# Side-chain chemistry at the interface between a nanobody and a DUF1904 protein

A surface that mixes charged and aromatic groups poses two problems at once: a binder must cover the nonpolar faces while leaving each charge a partner or access to water. The site examined here, on a DUF1904 domain-containing protein, was such a surface, formed mostly from loops. All structures and binding effects were computed, and none was measured.

Target sequence: MPQIKIRGINENDICKISEKMINDLVEAVKCPRDYFEIECIKSVAIRDGKIADVYPFVEVAWFDRGQEVQDIVARIITDSIRNNLDVESMDLAFTVFEKEKYYENGEHF

Starting nanobody sequence: QVQLVETGGGLVQAGGSLRLSCAASGRTSRILAMAWFRQAPGTEREFVALIKWGGDTNYADSVKGRFVISRDNDKNMAYLQMNSLKSEDTAIYYCGADMTGSGDDLVTEKAYAYWGQGTQVTVSS

Predicted starting complex, target first:
Amino acid sequence: MPQIKIRGINENDICKISEKMINDLVEAVKCPRDYFEIECIKSVAIRDGKIADVYPFVEVAWFDRGQEVQDIVARIITDSIRNNLDVESMDLAFTVFEKEKYYENGEHF
Amino acid sequence: QVQLVETGGGLVQAGGSLRLSCAASGRTSRILAMAWFRQAPGTEREFVALIKWGGDTNYADSVKGRFVISRDNDKNMAYLQMNSLKSEDTAIYYCGADMTGSGDDLVTEKAYAYWGQGTQVTVSS
Repeated sequence: MPQIKIRGINENDICKISEKMINDLVEAVKCPRDYFEIECIKSVAIRDGKIADVYPFVEVAWFDRGQEVQDIVARIITDSIRNNLDVESMDLAFTVFEKEKYYENGEHF
Repeated sequence: QVQLVETGGGLVQAGGSLRLSCAASGRTSRILAMAWFRQAPGTEREFVALIKWGGDTNYADSVKGRFVISRDNDKNMAYLQMNSLKSEDTAIYYCGADMTGSGDDLVTEKAYAYWGQGTQVTVSS
């Protein structure tokens, strides 16, 4: 179950691009549309004792599908954000779940 | 959570055909692959066939050319068309669901998080 957590980008801007981004992800991963969940994380950056702007950052938490699929997913998300929202730079990282550490209603996979 | 119910089992003579159905309910939008396994008395549960969300299939060598797996994603159904049945096909047939889409070996029962209770297929000579 892929979870896409986005920091440093306005949620209204993500709403604008999310439908096409999910379409592209679904085609690349071959999964149902609601398999992906997108969440915008409200946060505050602290730099040198002051409140600062949050650097754009995306975490994709999922079960491993190999490097080739992972590279494709990273490119889709990055291009969707940078090309459509005038975001100059951003970071993206994957967190890989293990079945025995992922629980649904108290039972692991 | 997902619940799976198998139907369509029964008694059939050798050379005959049966069609098994697996109905999924609950949180079915998370099912990436569905599979059939079978178990005869005194044996381990063995892989029969699988079908991925995108339609890709895989079959055990013992059933290739005789069995066809299909799925209807809108109805949350998987089907196993069994043709040219042999006495060796006698078993309880179980439907399994893969919820993760991970790189696990889908021909092993460990890949499947949810299982039905099974349906008996008996092939008489």

Residues were numbered sequentially along each chain, without an antibody numbering scheme. In the nanobody's first binding loop, CDR1, Arg27 and Arg30 formed salt bridges with target Glu104 and Glu37, respectively. Trp53 of CDR2 covered target Lys30, Cys31 and Pro32. CDR3 hydrogen-bonded through its backbone to target Tyr35, Asp64 and Arg65, and lay against target Phe63, Lys99 and Phe109.

A script chose the swaps, all in the nanobody. Each mutant was made from, and compared with, the best design so far, termed the parent sequence.

## 1. Arg27 to Glu and Arg30 to Asn

With Arg27 to Glu and Arg30 to Asn, the nanobody was predicted to bind less avidly. Both CDR1 arginines had paired with target carboxylates, and the mutant could not be placed reliably. A glutamate facing target Glu104 may have been repelled, although the swaps were not separated. The parent sequence was kept.

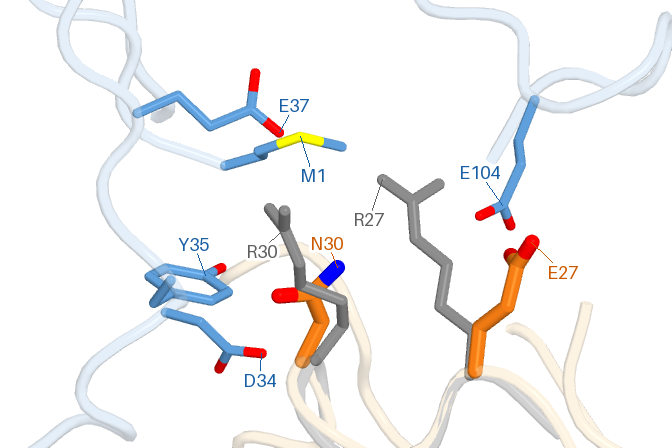
Arg27 to Glu and Arg30 to Asn, overlaid on the parent pose, with old side chains gray, new ones orange, and target residues including Glu37 and Glu104 blue. These views use one predicted model apiece and draw its polar contacts as dashes; the text goes by what most predictions agree on, which may be fewer bonds.

## 2. Trp53 to Gly

For predicted binding, Trp53 to Gly was harmful. The CDR2 indole had rested on target Lys30, Cys31 and Pro32, and no dependable complex emerged without it. Glycine probably left this patch uncovered and may also have loosened the loop.

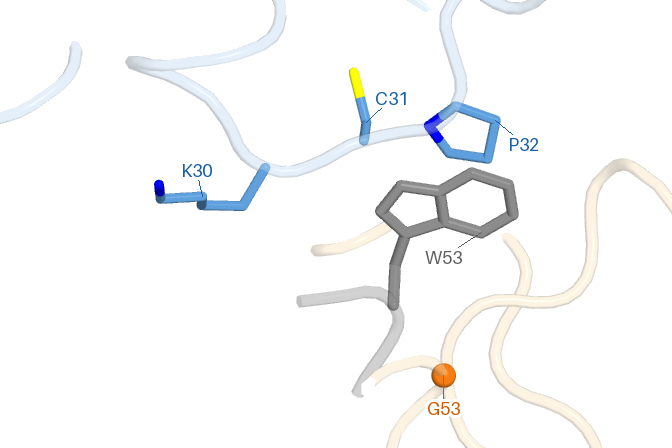
Trp53 to Gly beside target Lys30, Cys31 and Pro32.

## 3. Thr100 to Phe and Ala113 to Asp

Set against the parent sequence, the mutant carrying Thr100 to Phe and Ala113 to Asp was inferior in computed binding. In CDR3, Thr100 had nestled among target Phe63, Lys99 and Phe109, and Ala113 had also touched Phe109. The mutant's position was unresolved, but crowding by the new ring or a carboxylate beside a nonpolar face could each explain the loss.

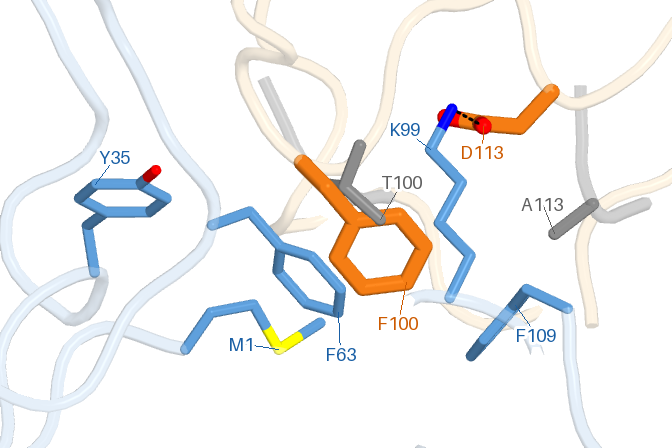
Thr100 to Phe and Ala113 to Asp near target Phe63, Lys99 and Phe109.

## 4. Thr100 to Tyr and Ser102 to Gln

With Thr100 to Tyr and Ser102 to Gln, weaker binding was expected. The Thr100 backbone had hydrogen-bonded to target Tyr35 and Arg65, whereas Ser102 had only grazed the target. No trustworthy arrangement was obtained. A bulky phenol may have displaced that backbone, though the glutamine could have contributed.

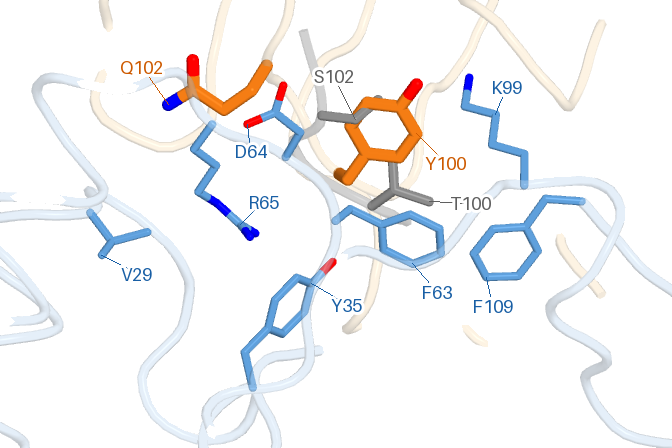
Thr100 to Tyr and Ser102 to Gln near target Tyr35, Phe63, Asp64 and Arg65.

## 5. Ser102 to Pro and Ala113 to Phe

For modelled binding, Ser102 to Pro with Ala113 to Phe was essentially inconsequential. Proline gained contact with target Arg65, and phenylalanine met target Phe109 as alanine had, but the Thr100 backbone lost its hydrogen bond to Arg65. Gain and loss within CDR3 may have cancelled, and neither swap was carried forward.

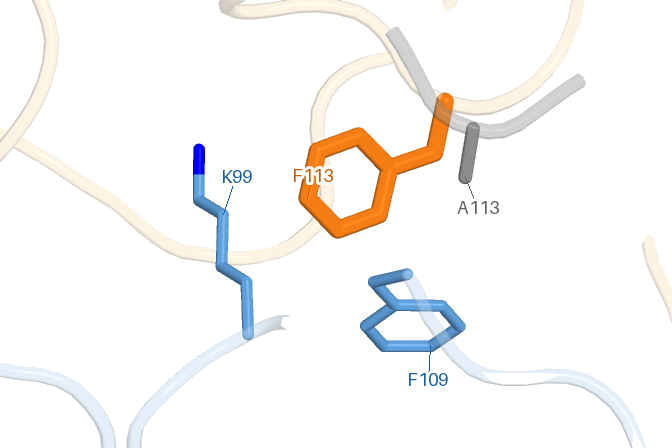
Ala113 to Phe beside target Lys99 and Phe109.

## 6. Ser29 to Ile

Compared with the parent sequence, the Ser29 to Ile mutant was predicted to be the poorer binder. This CDR1 serine had hydrogen-bonded to target Asp34, and the mutant had no well-defined placement. A branched hydrocarbon plausibly suited the space beside a carboxylate less well than a small hydroxyl-bearing side chain.

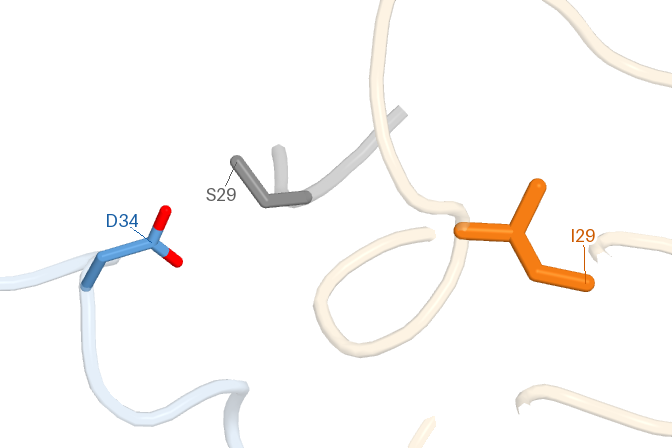
Ser29 to Ile, overlaid on the parent pose, beside target Asp34.

## 7. Arg30 to Asp and Leu106 to Pro

With Arg30 to Asp and Leu106 to Pro, computed affinity fell. Arg30 had lain against target Met1 and Tyr35 while pairing with Glu37, and Leu106 in CDR3 had made no lasting target contact. The new contacts were uncertain. Aspartate may have been repelled by Glu37, or proline may have distorted CDR3.

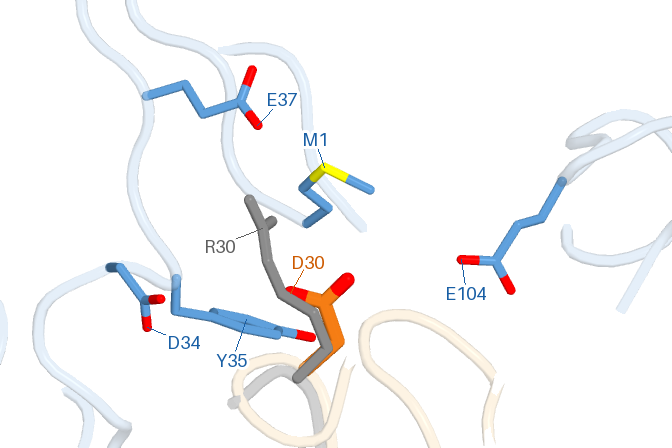
Arg30 to Asp, overlaid on the parent pose, near target Met1, Asp34, Tyr35 and Glu37.

## 8. Asp98 to Gly and Tyr114 to Leu

Asp98 to Gly with Tyr114 to Leu was detrimental to predicted binding. Leucine lacked a polar side chain to replace the hydrogen bond from Tyr114 to target Glu104. Asp98 had no persistent target partner, but glycine could have made CDR3 more mobile. Without a credible model of the complex, both explanations remained open.

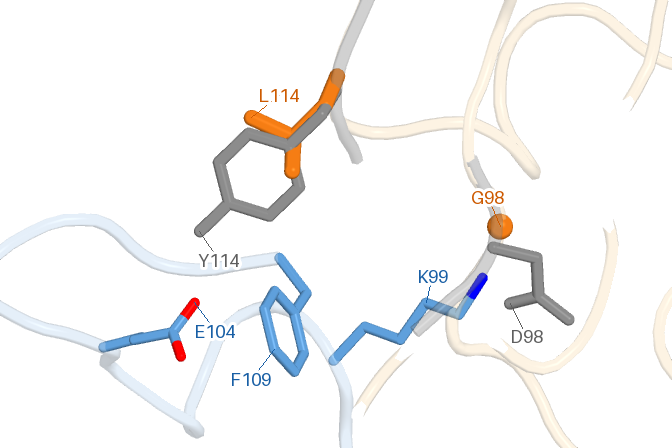
Asp98 to Gly and Tyr114 to Leu, overlaid on the parent pose, near target Lys99, Glu104 and Phe109.

## 9. Ile31 to Thr and Thr100 to Arg

The mutant combining Ile31 to Thr and Thr100 to Arg fell below the parent sequence in modelled binding. Ile31 in CDR1 had merely brushed target Pro32, so the more closely engaged Thr100 was the likelier source of the loss. Although the geometry was unresolved, a long cation seemed ill suited to a place beside target Lys99.

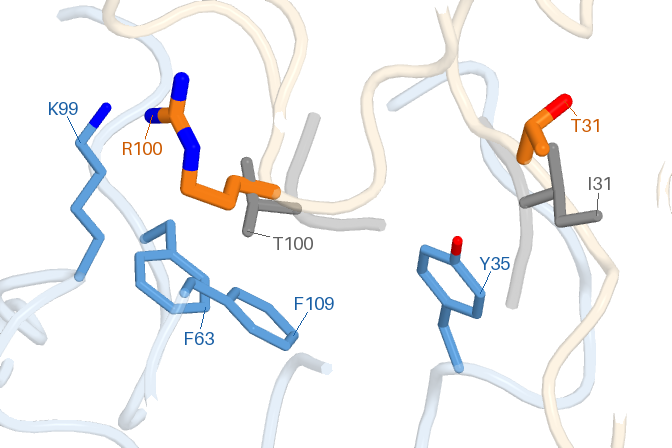
Ile31 to Thr and Thr100 to Arg, with target Tyr35, Phe63, Lys99 and Phe109.

## 10. Arg30 to Glu and Tyr114 to Asp

With Arg30 to Glu and Tyr114 to Asp, the nanobody was expected to hold the target less tightly. The original residues had engaged target Glu37 and Glu104, respectively, so each swap replaced the partner of an acid with another acid. No reliable complex was found, and repulsion at either position was a reasonable inference.

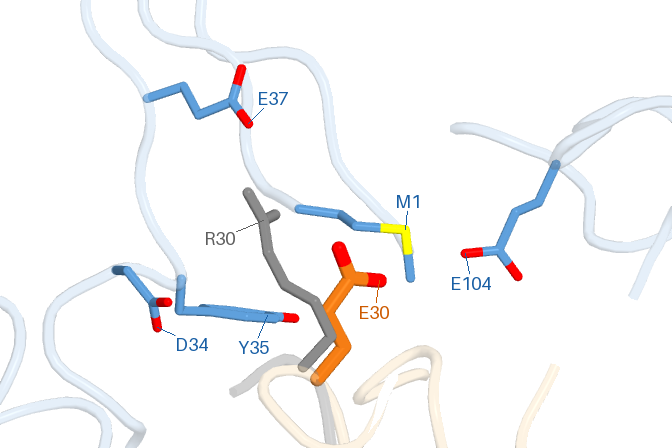
Arg30 to Glu near target Asp34, Tyr35, Glu37 and Glu104.

## 11. Arg30 to Asp and Gly101 to Ile

For computed binding, Arg30 to Asp with Gly101 to Ile was unfavorable. An acid again replaced the partner of target Glu37. Gly101 in CDR3 had lightly touched target Tyr35 and Arg65, and isoleucine may have crowded or stiffened the loop there. The mutant's placement was too doubtful to distinguish these causes.

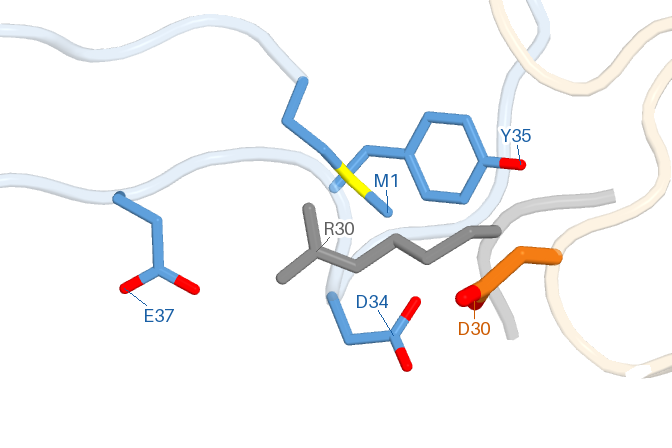
Arg30 to Asp near target Met1, Asp34, Tyr35 and Glu37.

## 12. Trp53 to Asp and Thr100 to Trp

Against the parent sequence, still the starting design, the Trp53 to Asp and Thr100 to Trp mutant was inferior in predicted binding. CDR2 lost the ring that had covered target Lys30 through Pro32, while CDR3 gained one where a compact threonine had fitted. No clear binding mode emerged, and lost coverage and crowding were both plausible.

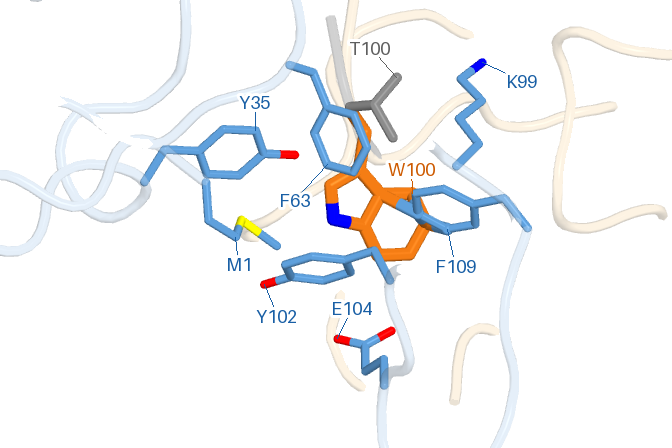
Thr100 to Trp among target Tyr35, Phe63, Lys99 and Phe109.

## 13. Arg30 to Leu and Ala113 to Met

With Arg30 to Leu and Ala113 to Met, the nanobody was predicted to bind more avidly, and this mutant became the parent sequence. Leucine retained contact with target Tyr35 but gave up Met1 and the Glu37 salt bridge. Methionine reached target Lys99 as well as Phe109. Elsewhere, binder Gln1 gained a backbone hydrogen bond to target Glu104, and binder Ala111 lost one to Lys99.

The salt bridge was therefore dispensable in this combination. Nonpolar packing may have compensated for it, although neither swap could be credited alone.

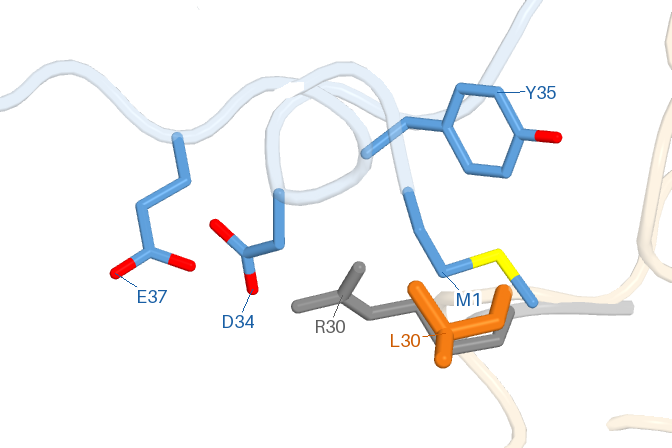
Arg30 to Leu near target Met1, Asp34, Tyr35 and Glu37.

## 14. Leu30 to Asp and Trp53 to Lys

For modelled binding, Leu30 to Asp with Trp53 to Lys was severely harmful. Charges replaced the side chains that had covered target Tyr35 and the Lys30 through Pro32 segment, and the mutant could not be positioned with confidence. Each new charge may have met its like, aspartate near target Asp34 and Glu37, and lysine near target Lys30.

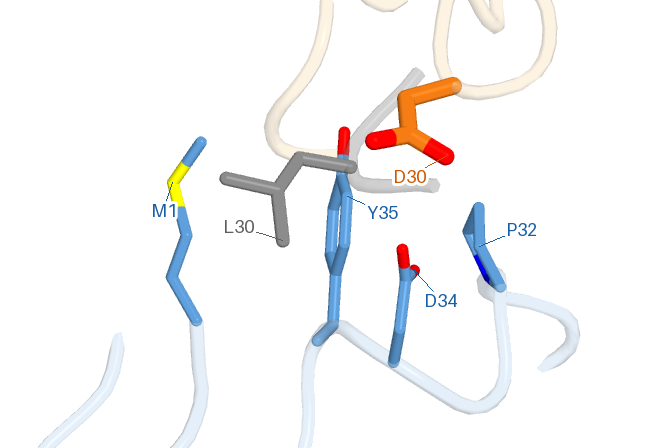
Leu30 to Asp near target Met1, Pro32, Asp34 and Tyr35.

## 15. Ser29 to Gly

Set against the parent sequence, the Ser29 to Gly mutant was far inferior in computed binding. In this parent, Ser29 only skimmed target Pro32, Asp34 and Tyr35, and the mutant gave no dependable structure of the complex. The contacts did not explain so large a loss, though glycine may have made CDR1 too flexible.

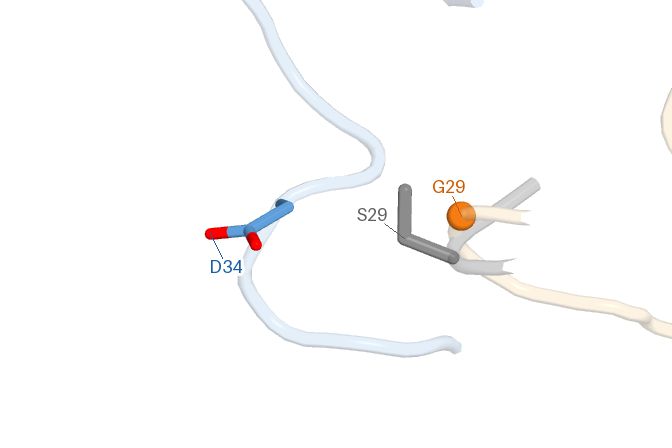
Ser29 to Gly, overlaid on the parent pose, beside target Asp34.

## 16. Trp53 to Tyr and Gly103 to Leu

With Trp53 to Tyr and Gly103 to Leu, tighter binding was expected, and both swaps were carried forward. Tyrosine covered target Lys30, Cys31 and Pro32 as tryptophan had. In CDR3, Gly103 had offered a hydrogen bond between its backbone and that of target Asp64, whereas leucine laid a side chain along target Asp64, Arg65 and Gly66. This added surface was a plausible source of the gain, but it was not tested separately.

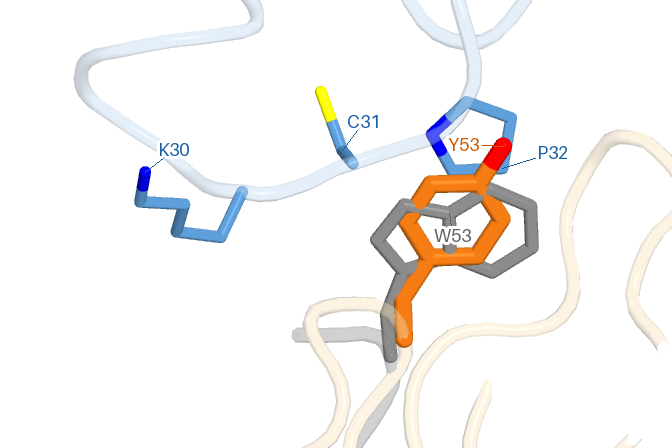
Trp53 to Tyr beside target Lys30, Cys31 and Pro32.

## 17. Met99 to Ala

For predicted binding, Met99 to Ala was highly beneficial, and the mutant became the parent sequence. This CDR3 position kept its backbone hydrogen bond to target Tyr35. The changes lay elsewhere: binder Ser29 settled against target Asp34 and binder Tyr114 against target Glu104, while binder Leu30 lost its packing with Tyr35. The shorter side chain may have let the loops seat better, although these shifts only partly explained the size of the gain.

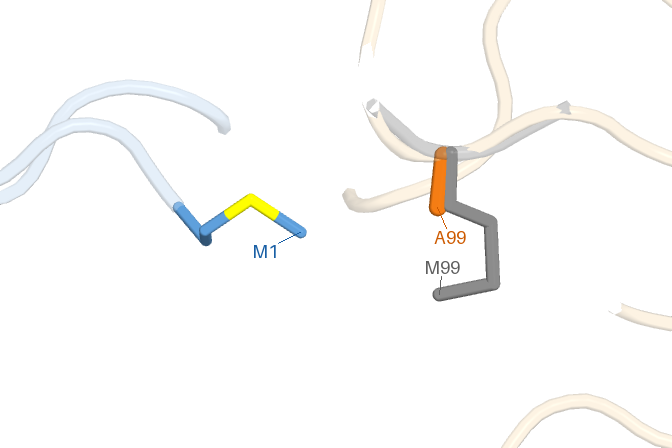
Met99 to Ala beside target Met1.

## 18. Arg27 to Tyr

Compared with the parent sequence, the Arg27 to Tyr mutant was modelled as a much poorer binder. Arginine had formed a salt bridge from CDR1 to target Glu104, which a neutral phenol could not reproduce, and no convincing complex was recovered. This single swap suggested that the charge or reach of arginine mattered here.

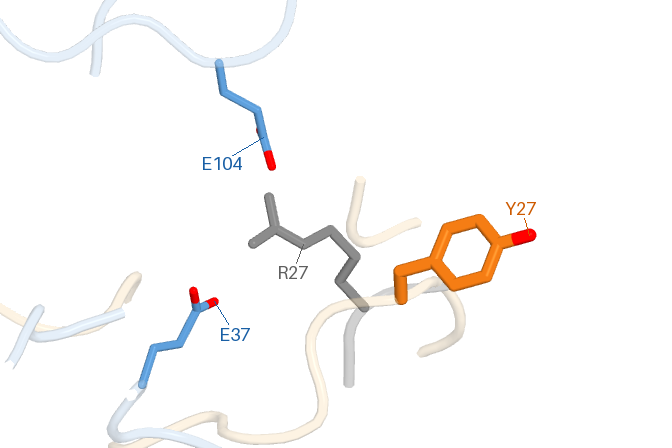
Arg27 to Tyr, overlaid on the parent pose, near target Glu37 and Glu104.

## 19. Arg27 to Gln and Tyr53 to Phe

With Arg27 to Gln and Tyr53 to Phe, the nanobody was predicted to bind less avidly, and the parent sequence was retained. Glutamine made only glancing contact with target Glu104, while phenylalanine still covered target Lys30, Cys31 and Pro32. The missing salt bridge was the likelier cause, though a role for the tyrosine hydroxyl was not excluded.

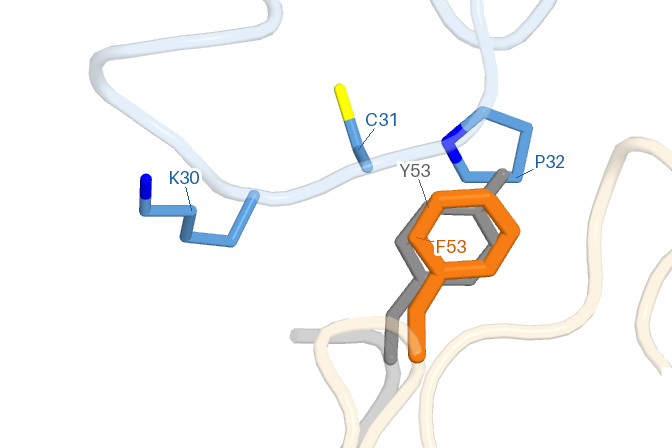
Tyr53 to Phe beside target Lys30, Cys31 and Pro32.

## The resulting design and the preferences of the site

The best design was mutant 17, which carried Arg30 to Leu, Trp53 to Tyr, Met99 to Ala, Gly103 to Leu and Ala113 to Met. Its predicted binding was far better than that of the starting nanobody, and its interface was modelled with moderate confidence.

Final nanobody sequence: QVQLVETGGGLVQAGGSLRLSCAASGRTSLILAMAWFRQAPGTEREFVALIKYGGDTNYADSVKGRFVISRDNDKNMAYLQMNSLKSEDTAIYYCGADATGSLDDLVTEKAYMYWGQGTQVTVSS

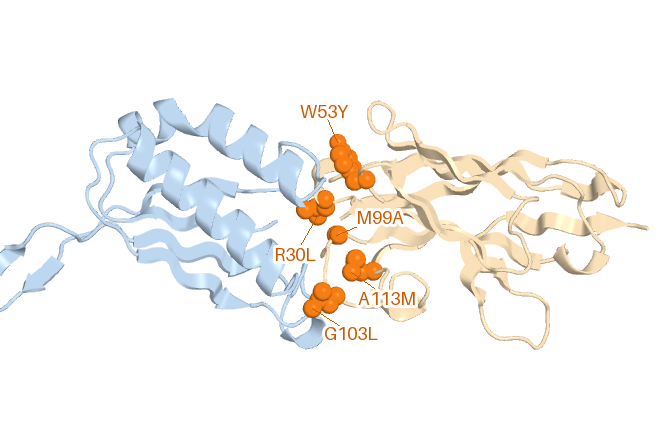
The final complex, with the target pale blue, the nanobody pale orange, and side chains that differ from the start as orange spheres.

The predictions favored a binder that supplied partners for target Glu104 and Lys99. Glu104 was engaged by binder Arg27, Tyr114 and framework Gln1, and Lys99 by a salt bridge from binder Asp104 and a backbone hydrogen bond from binder Lys110. In CDR3, they favored compact residues, Ala99 and Thr100, whose backbones bonded to target Tyr35, with Thr100 also reaching Arg65. A small polar serine was preferred at binder position 29, beside target Asp34.

Around these polar anchors, the favored side chains were largely nonpolar. Binder Leu30 met target Met1, and the unvaried Leu32 met target Cys31 and Tyr35. An aromatic ring at binder position 53 covered target Lys30 through Pro32, Leu103 lay along target Asp64 through Gly66, and Met113 rested on target Phe109.

Single swaps in the binder argued against glycine at 29 or 53, isoleucine at 29 and tyrosine at 27. Less firmly, because the evidence came from paired swaps, the predictions disfavored acids at 30 or 113, a charge at 53, bulky side chains at 100 and the replacement of Tyr114.